An arginine in the middle of a β-strand was the landmark of this site, a long, positively charged side chain among the valines, threonines and glycines of an exposed sheet. It belonged to the target, the sigma 54 modulation protein / S30EA ribosomal protein, and the binder was a nanobody. Nothing here was measured: both the structures and the effects on binding were computed predictions.

Target sequence: MRLEMHGLKYELDDPLKDHIERRLRSALGRLEGRIDRVTVTLTDVNGPRGGPDKRCRIAVSLAPRGGVIVTGVGSDPFALVSRAASRAGRATRRALDRRRRTSARTVCLS

Starting nanobody: QLQLVESGGGLVQPGGSLRLSCEASGFTSGPYDNGWYRQAPGKQRELVAFISSDGYTYYADSVKGRFTISRDNAKNTVYLQMNSLRPEDTAIYYCATELIRDVYYPTGYEYWGKGTPVTVSS

A model of the two together, with the target as the first chain:
Amino acid sequence: MRLEMHGLKYELDDPLKDHIERRLRSALGRLEGRIDRVTVTLTDVNGPRGGPDKRCRIAVSLAPRGGVIVTGVGSDPFALVSRAASRAGRATRRALDRRRRTSARTVCLS
Amino acid sequence: QLQLVESGGGLVQPGGSLRLSCEASGFTSGPYDNGWYRQAPGKQRELVAFISSDGYTYYADSVKGRFTISRDNAKNTVYLQMNSLRPEDTAIYYCATELIRDVYYPTGYEYWGKGTPVTVSS
């Protein structure tokens, strides 16, 4: 599973990078054969003049095509990443389950 | 070609309630994230409430328990229900929508409404 991390006007220190990796591997590790890439982006929502809020977007690119995107907001980047990763795992599983059901239904109708 | 029109602002006494609406037109297929922001005179703009394309909600600590964001996809409208209003909630409230382009880009295109003023005063 390729994991990419971006901080947009927001510095990702080593403890946070380690946290991102652990949480995404926990949430997506069982699905790794179906995933091309995972991109995590943390952004300062309010900009330099605003409050402490951060946005975490997790984009999961699926093989051979398609993907899911979840977005969370919060002030604590560790809690934010934990919640967003869990949501990404559930969204990815749901997307893969829909593909399997669609394929099975098509076979039954043929 | 997205257009966002806020409504529902006005003058209200402390403890009162208002419901803001943000009606979108020109929406296309695609995941959208929605947010309500506010800016008081002389202060920085701040995020008040957020709802993601998959239904996750977030609230600033200053409004948690008093404000509720919701979305009606049939009407292409995002709401902010504001209860137990305080003078500190006085601001211009802005609706924002982000169109997420695809899974390879960290951000999408942002669209903003013109704002609707809210005044909480005795």
């Amino acid at each position: 599973m390729r994991l990419e991390m971006h901080g947009l006007k927001y510095e990702l220190d080593d403890p946070l990078k380690d946290h991102i990796e652990r949480r995404l591997r926990s949430a997506l590790g069982r699905l790794e054969g179906r995933i091309d890439r995972v991109t995590v982006t943390l952004t300062d929502v309010n900009g330099p003049r605003g409050g402490p809020d951060k946005r975490c977007r997790i984009a999961v690119s699926l093989a051979p095509r398609g993907g899911v995107i979840v977005t969370g907001v919060g002030s604590d980047p560790f809690a934010l990443v934990s919640r967003a990763a869990s949501r990404a795992g559930r969204a990815t599983r749901r997307a893969l389950d829909r593909r399997r059901r669609t394929s099975a239904r098509t076979v039954c109708l043929s | 070609q997205l257009q966002l029109v806020e409504s529902g602002g006005g003058l209200v006494q402390p403890g009162g309630s208002l419901r803001l609406s943000c009606e979108a037109s020109g929406f296309t297929s695609g995941p959208y994230d929605n947010g309500w922001y506010r800016q008081a005179p002389g202060k920085q703009r701040e995020l008040v409430a957020f709802i993601s394309s998959d239904g996750y909600t977030y609230y600033a600590d200053s409004v948690k328990g008093r404000f509720t964001i919701s979305r009606d996809n049939a009407k292409n409208t995002v709401y902010l229900q504001m209860n137990s209003l305080r003078p500190e909630d006085t601001a211009i409230y802005y609706c924002a929508t982000e169109l997420i382009r695809d899974v390879y880009y960290p951000t999408g295109y942002e669209y903003w409404g013109k704002g609707t003023p809210v005044t909480v005063s005795s």

Numbering runs sequentially along each chain and follows no antibody scheme. In the starting model, the binder's D33 and E98 paired with that arginine, R57. CDR2 covered the target strand from T71 to G74 and reached R87 on a helix, while CDR3 lay across the target's S61, G67 and I69. Each design was made from, and compared with, the best one so far, the baseline.

Changing S to A at position 53, in CDR2, was predicted to weaken binding. The serine had only grazed the target's I69, yet the alanine design could not be placed on the target with confidence. So faint a contact did not explain the loss.

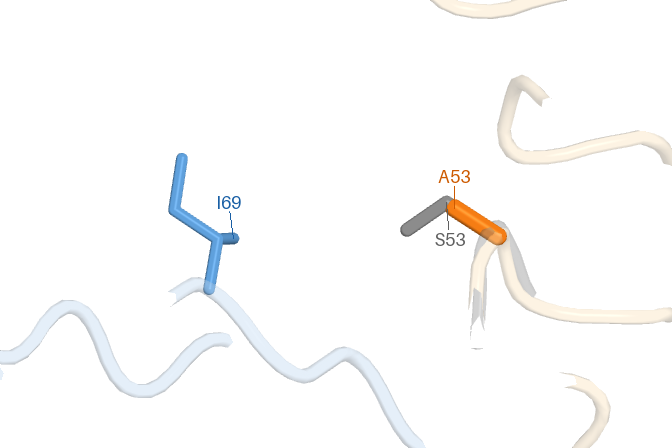
S to A at position 53, overlaid on the baseline pose near target I69, with the old side chain gray, the new one orange and the target blue. Each close-up shows one of several predicted models, with close polar atoms joined by dashes; the text counts only contacts that most of the models share.

With N to S at position 34, in CDR1, computed binding went up, and this design became the baseline. Neither side chain kept a steady hold on the target. The binder's P106 now rested against the target's T39, so the effect may have been indirect, through the way CDR3 sat.

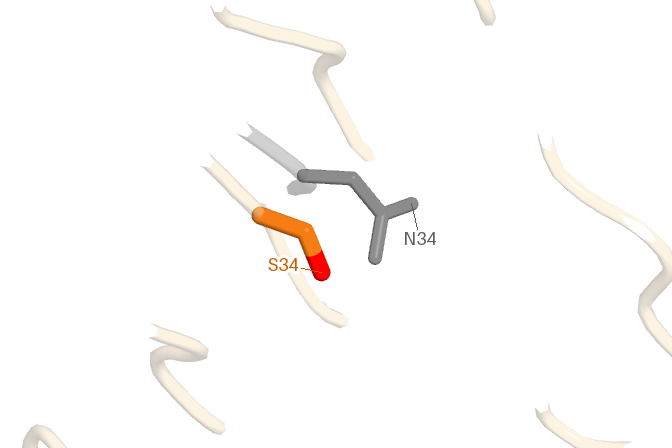
N to S at position 34, with no target residue near enough to draw.

Y to R at position 58, in CDR2, was predicted to destabilize the complex severely. The tyrosine had hydrogen-bonded to the target's D53 and lain against D53, V73 and G74. Arginine might seem a natural partner for an aspartate, but no reliable binding mode emerged, perhaps because the flat ring was needed against the strand.

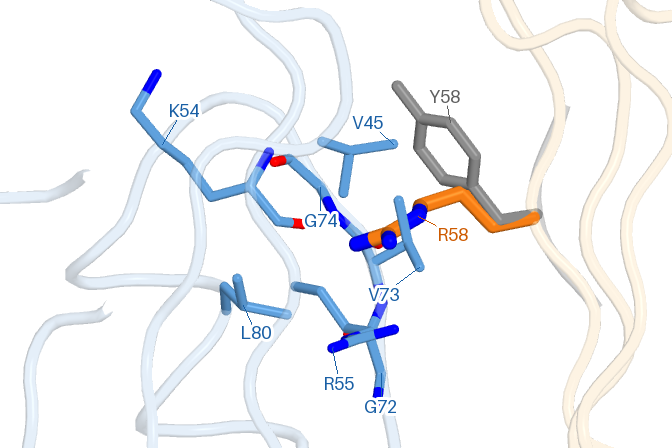
Y to R at position 58, overlaid on the baseline pose among target V45, R55, V73 and G74.

A design with Y to K at position 109, in CDR3, was predicted to bind more tightly, and it was carried forward. Neither residue touched the target consistently, and the binder's L47 lost its backbone hydrogen bond to the target's N46. The contacts left this gain unexplained.

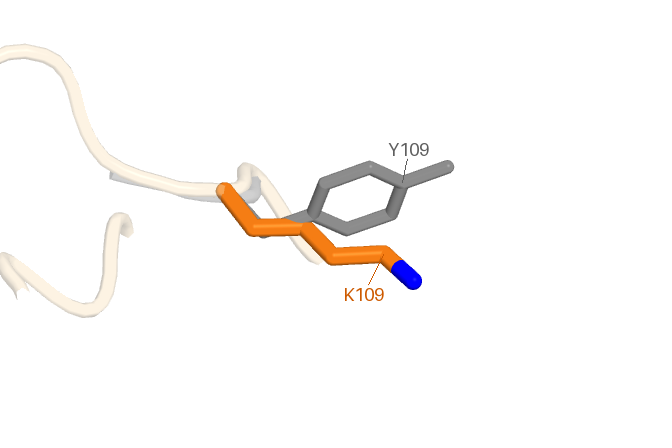
Y to K at position 109, with no target residue within drawing range.

On the baseline now holding S34 and K109, E to Q at position 110 lowered computed binding. This CDR3 glutamate had brushed the target's R55, whereas the glutamine made no lasting contact. The two are nearly the same size, which suggested that the negative charge was useful near the target's arginines.

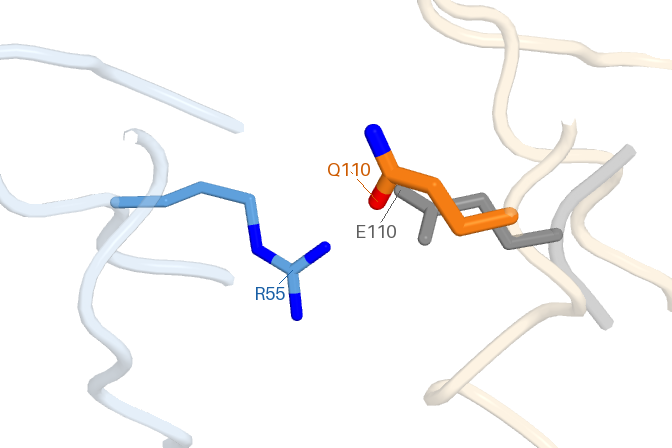
E to Q at position 110, beside target R55.

Y to L at position 58 was predicted to weaken binding greatly. The model no longer settled on a trustworthy pose. Leucine is hydrophobic, but it has neither a flat ring for the target's V73 and G74 nor a hydroxyl for its D53. Together with the arginine result, this pointed to a rather specific fit for tyrosine.

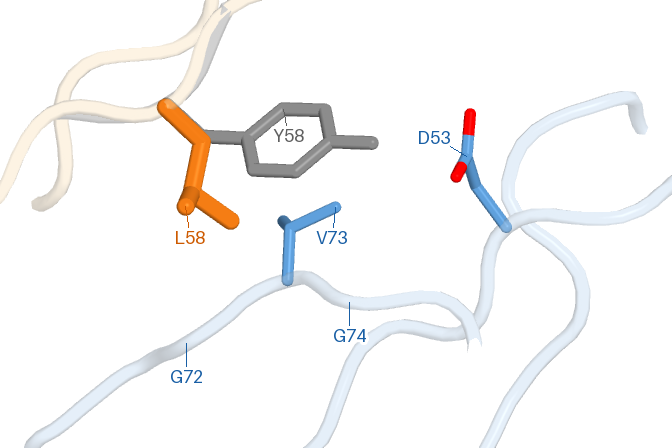
Y to L at position 58, overlaid on the baseline pose with target D53, G72, V73 and G74.

Computed binding went down with D to S at position 33, in CDR1. The aspartate had formed a salt bridge with the target's R57 and a hydrogen bond with its T71, and the short, neutral serine kept neither. New interactions elsewhere, including a salt bridge from the binder's E110 to the target's R55, evidently did not compensate.

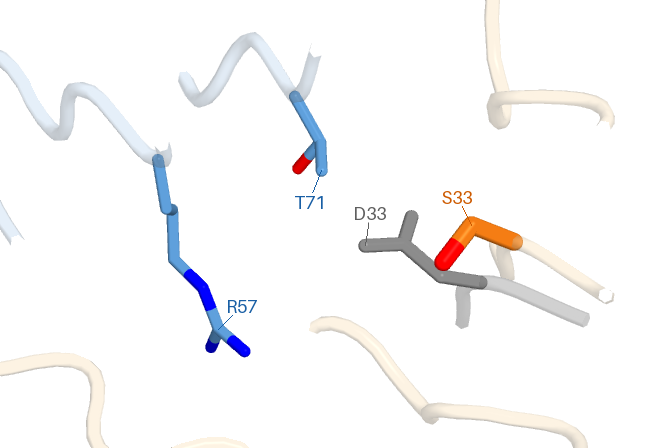
D to S at position 33, with target R57 and T71.

The next design combined P to N at position 31, S to N at position 52 and Y to N at position 56, and was predicted to bind far worse. Position 31 stayed off the target, and N52 traded packing against the target's T71 for a hydrogen bond to its backbone. The binder's Y56 had covered the target's G72, V73 and R87 and bonded to the V73 backbone, while N56 only skimmed R87. Losing that ring was the likeliest cause, though the changes were not separated.

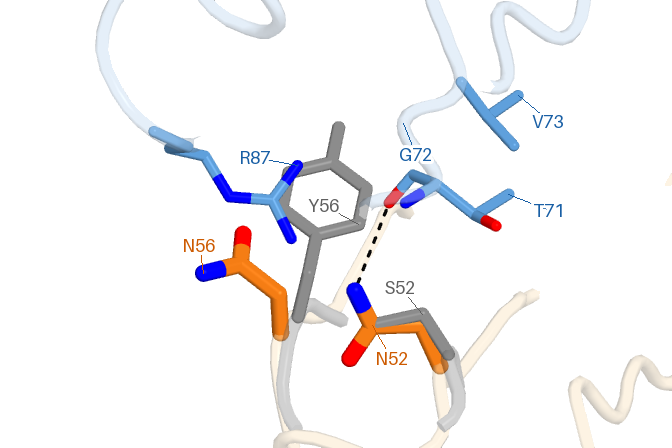
Y to N at position 56 and S to N at position 52, with target T71, G72, V73 and R87.

Together, F to N at position 50, D to I at position 54 and Y to W at position 104 were predicted to destabilize the complex markedly. In CDR2, F50 had pressed on the target's R55, T71 and V73, and D54 had paired with its R87. In CDR3, Y104 had engaged the target's R37, S61 and G66. With all of these altered and no dependable pose to inspect, no single change could be blamed.

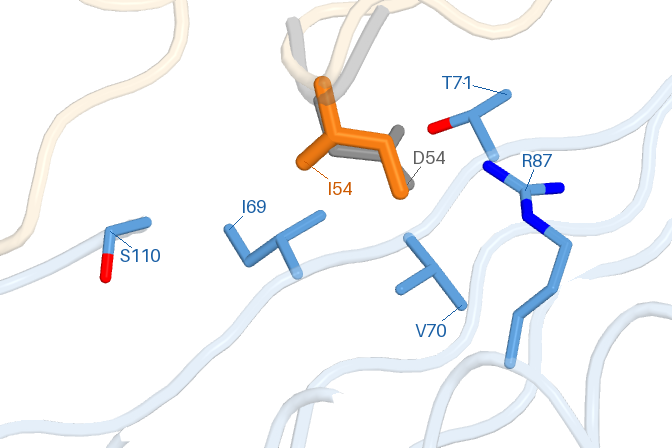
D to I at position 54, overlaid on the baseline pose near target V70, T71 and R87.

D to G at position 33 sent computed binding sharply down and left the nanobody's placement uncertain. Like serine, glycine had no carboxylate for the target's R57 and T71. It may also have loosened CDR1, which would account for the larger loss.

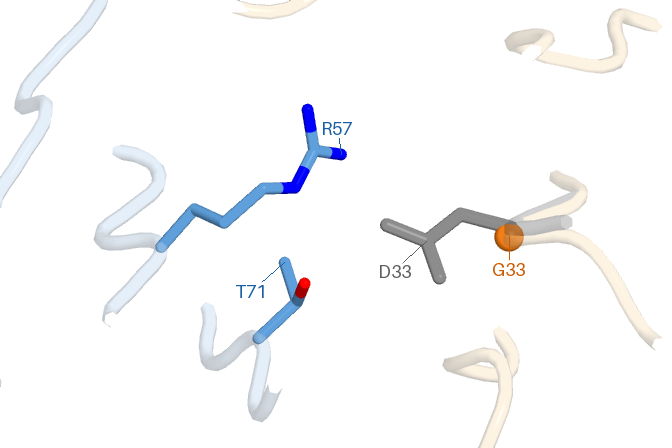
D to G at position 33, overlaid on the baseline pose with target R57 and T71.

With Y to G at position 104, the nanobody was predicted to bind more weakly. The tyrosine had leaned on the target's S61 and hydrogen-bonded to the G66 backbone, while its own backbone bonded to the target's R37. Glycine kept only a glancing contact with R37, and the binder's P106 came away from the target's T39 and A59.

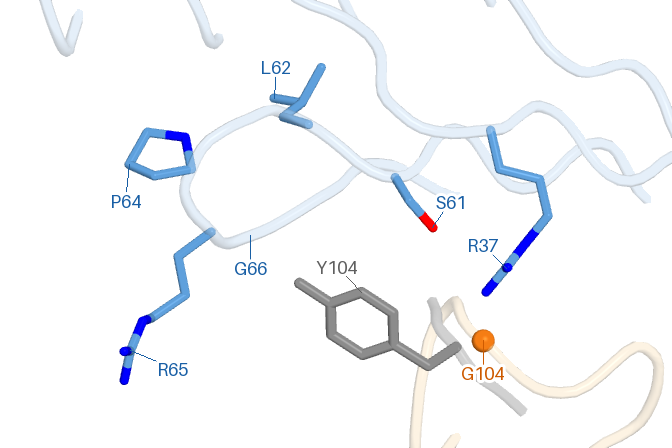
Y to G at position 104, with target R37, S61, R65 and G66.

D to P at position 102, in CDR3, was predicted to destabilize the complex. Both residues lay only lightly against the target's I69, the proline also reaching A59. The neighbouring binder residue V103, however, lost its packing against the target's G67 and I69, so the rigid proline may have reshaped the loop.

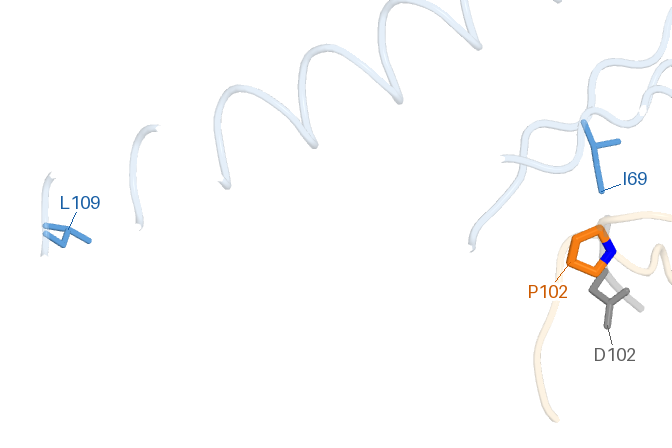
D to P at position 102, near target I69 and L109.

Y to L at position 104 gave a design predicted to bind worse. Leucine only just reached the target's R37 and S61, and the hydrogen bonds to its R37 and G66 were gone. As with glycine, the missing ring and hydroxyl seemed the simplest explanation.

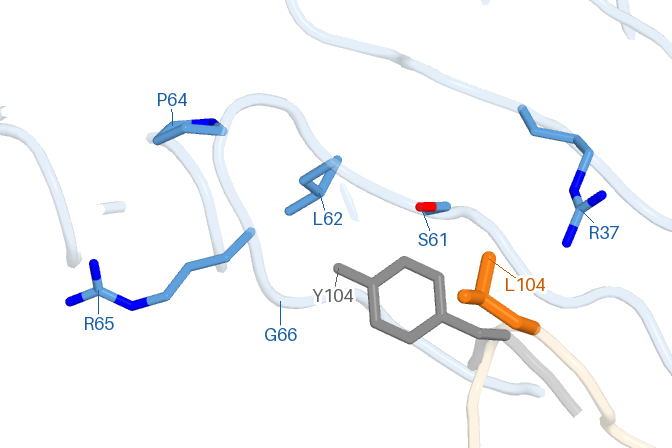
Y to L at position 104, with target R37, S61, R65 and G66.

After I to M at position 100, in CDR3, computed binding fell steeply. Isoleucine had nestled against the target's R57 and I69, and the methionine design yielded no convincing pose. A compact, branched side chain may have suited this spot better than a longer one.

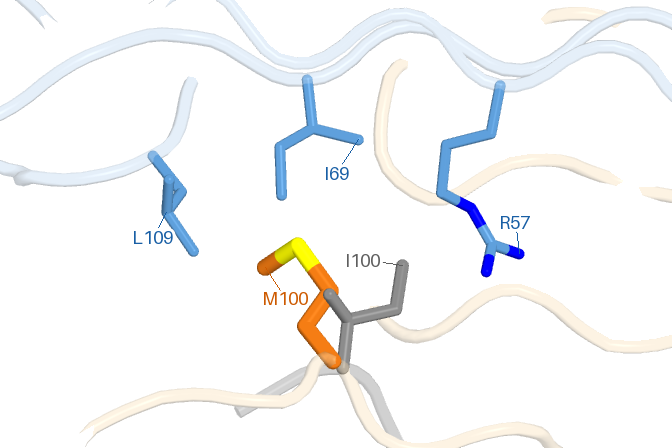
I to M at position 100, overlaid on the baseline pose with target R57, I69 and L109.

In CDR1, P to I at position 31, D to E at position 33 and S to N at position 34 were together predicted to strengthen binding, making this the baseline. I31 reached the target's I69, where proline had made no steady contact, although the binder's I100 let go of it. E33 preserved the aspartate's bonds to the target's R57 and T71, and the restored N34 stayed clear of the target. The binder's E110 also gained a salt bridge to the target's R55. The new packing plausibly helped, but no design tested it alone.

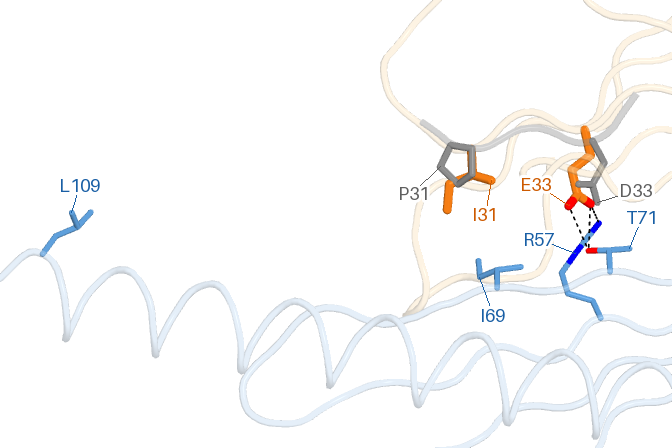
D to E at position 33 and P to I at position 31, with target R57, I69 and T71.

Combining E to Q at position 33, I to Y at position 100 and D to G at position 102 was predicted to weaken binding substantially. Q33 still bonded to the target's T71 but lost the salt bridge to its R57. Y100 hydrogen-bonded to R57 and lay against it and I69, while G102 made no steady contact. The binder's E98 and E110 also lost their salt bridges to the target's R57 and R55, respectively. Weaker charge pairing was a reasonable explanation, though each change's share was unknown.

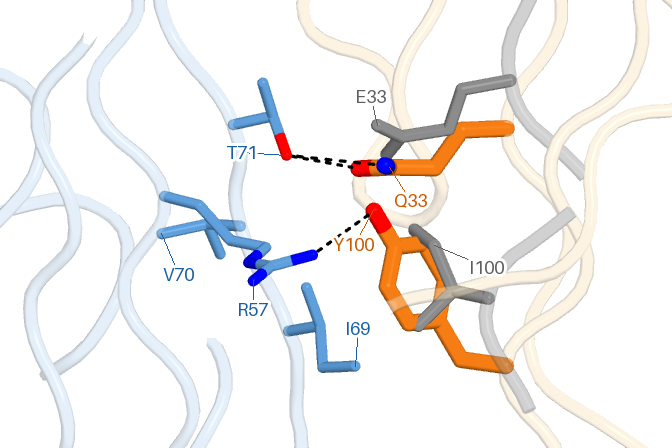
E to Q at position 33 and I to Y at position 100, with target R57, I69, V70 and T71.

The best design overall differed from the start by P to I at position 31, D to E at position 33 and Y to K at position 109. It was predicted to bind far better than the starting nanobody, with moderate confidence in the modelled interface.

Final nanobody: QLQLVESGGGLVQPGGSLRLSCEASGFTSGIYENGWYRQAPGKQRELVAFISSDGYTYYADSVKGRFTISRDNAKNTVYLQMNSLRPEDTAIYYCATELIRDVYYPTGKEYWGKGTPVTVSS

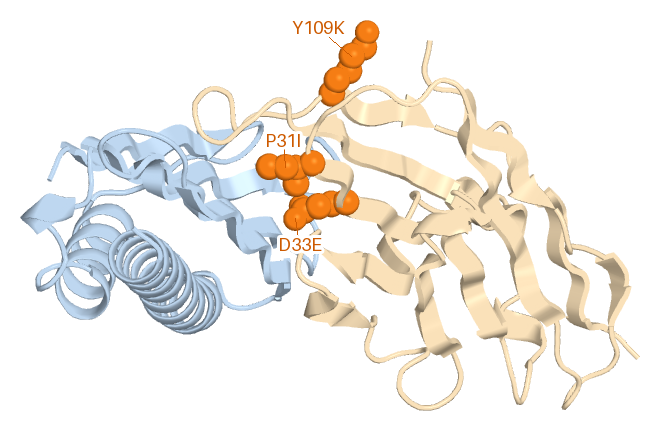
The whole final complex, with the target pale blue, the binder pale orange and the side chains that differ from the start as orange spheres.

The predictions favored a binder that met the target's arginines with acids: D or E at position 33 for R57, E98 for R55 and R57, E110 for R55, and D54 for R87. Of these, only positions 33 and 110 were changed singly. They also favored aromatic rings against the sheet, with Y58 and Y104 each supplying packing and hydrogen bonding, while the case for F50 and Y56 rested on contacts and combined changes. Branched hydrophobic side chains at binder positions 31, 100 and 103 covered the area around the target's R57 and I69, and lysine was preferred to tyrosine at 109 for no visible reason. The changes to avoid, by these predictions, were removing the acids that faced arginines, replacing the interface tyrosines, lengthening the side chain at 100 and putting proline at 102.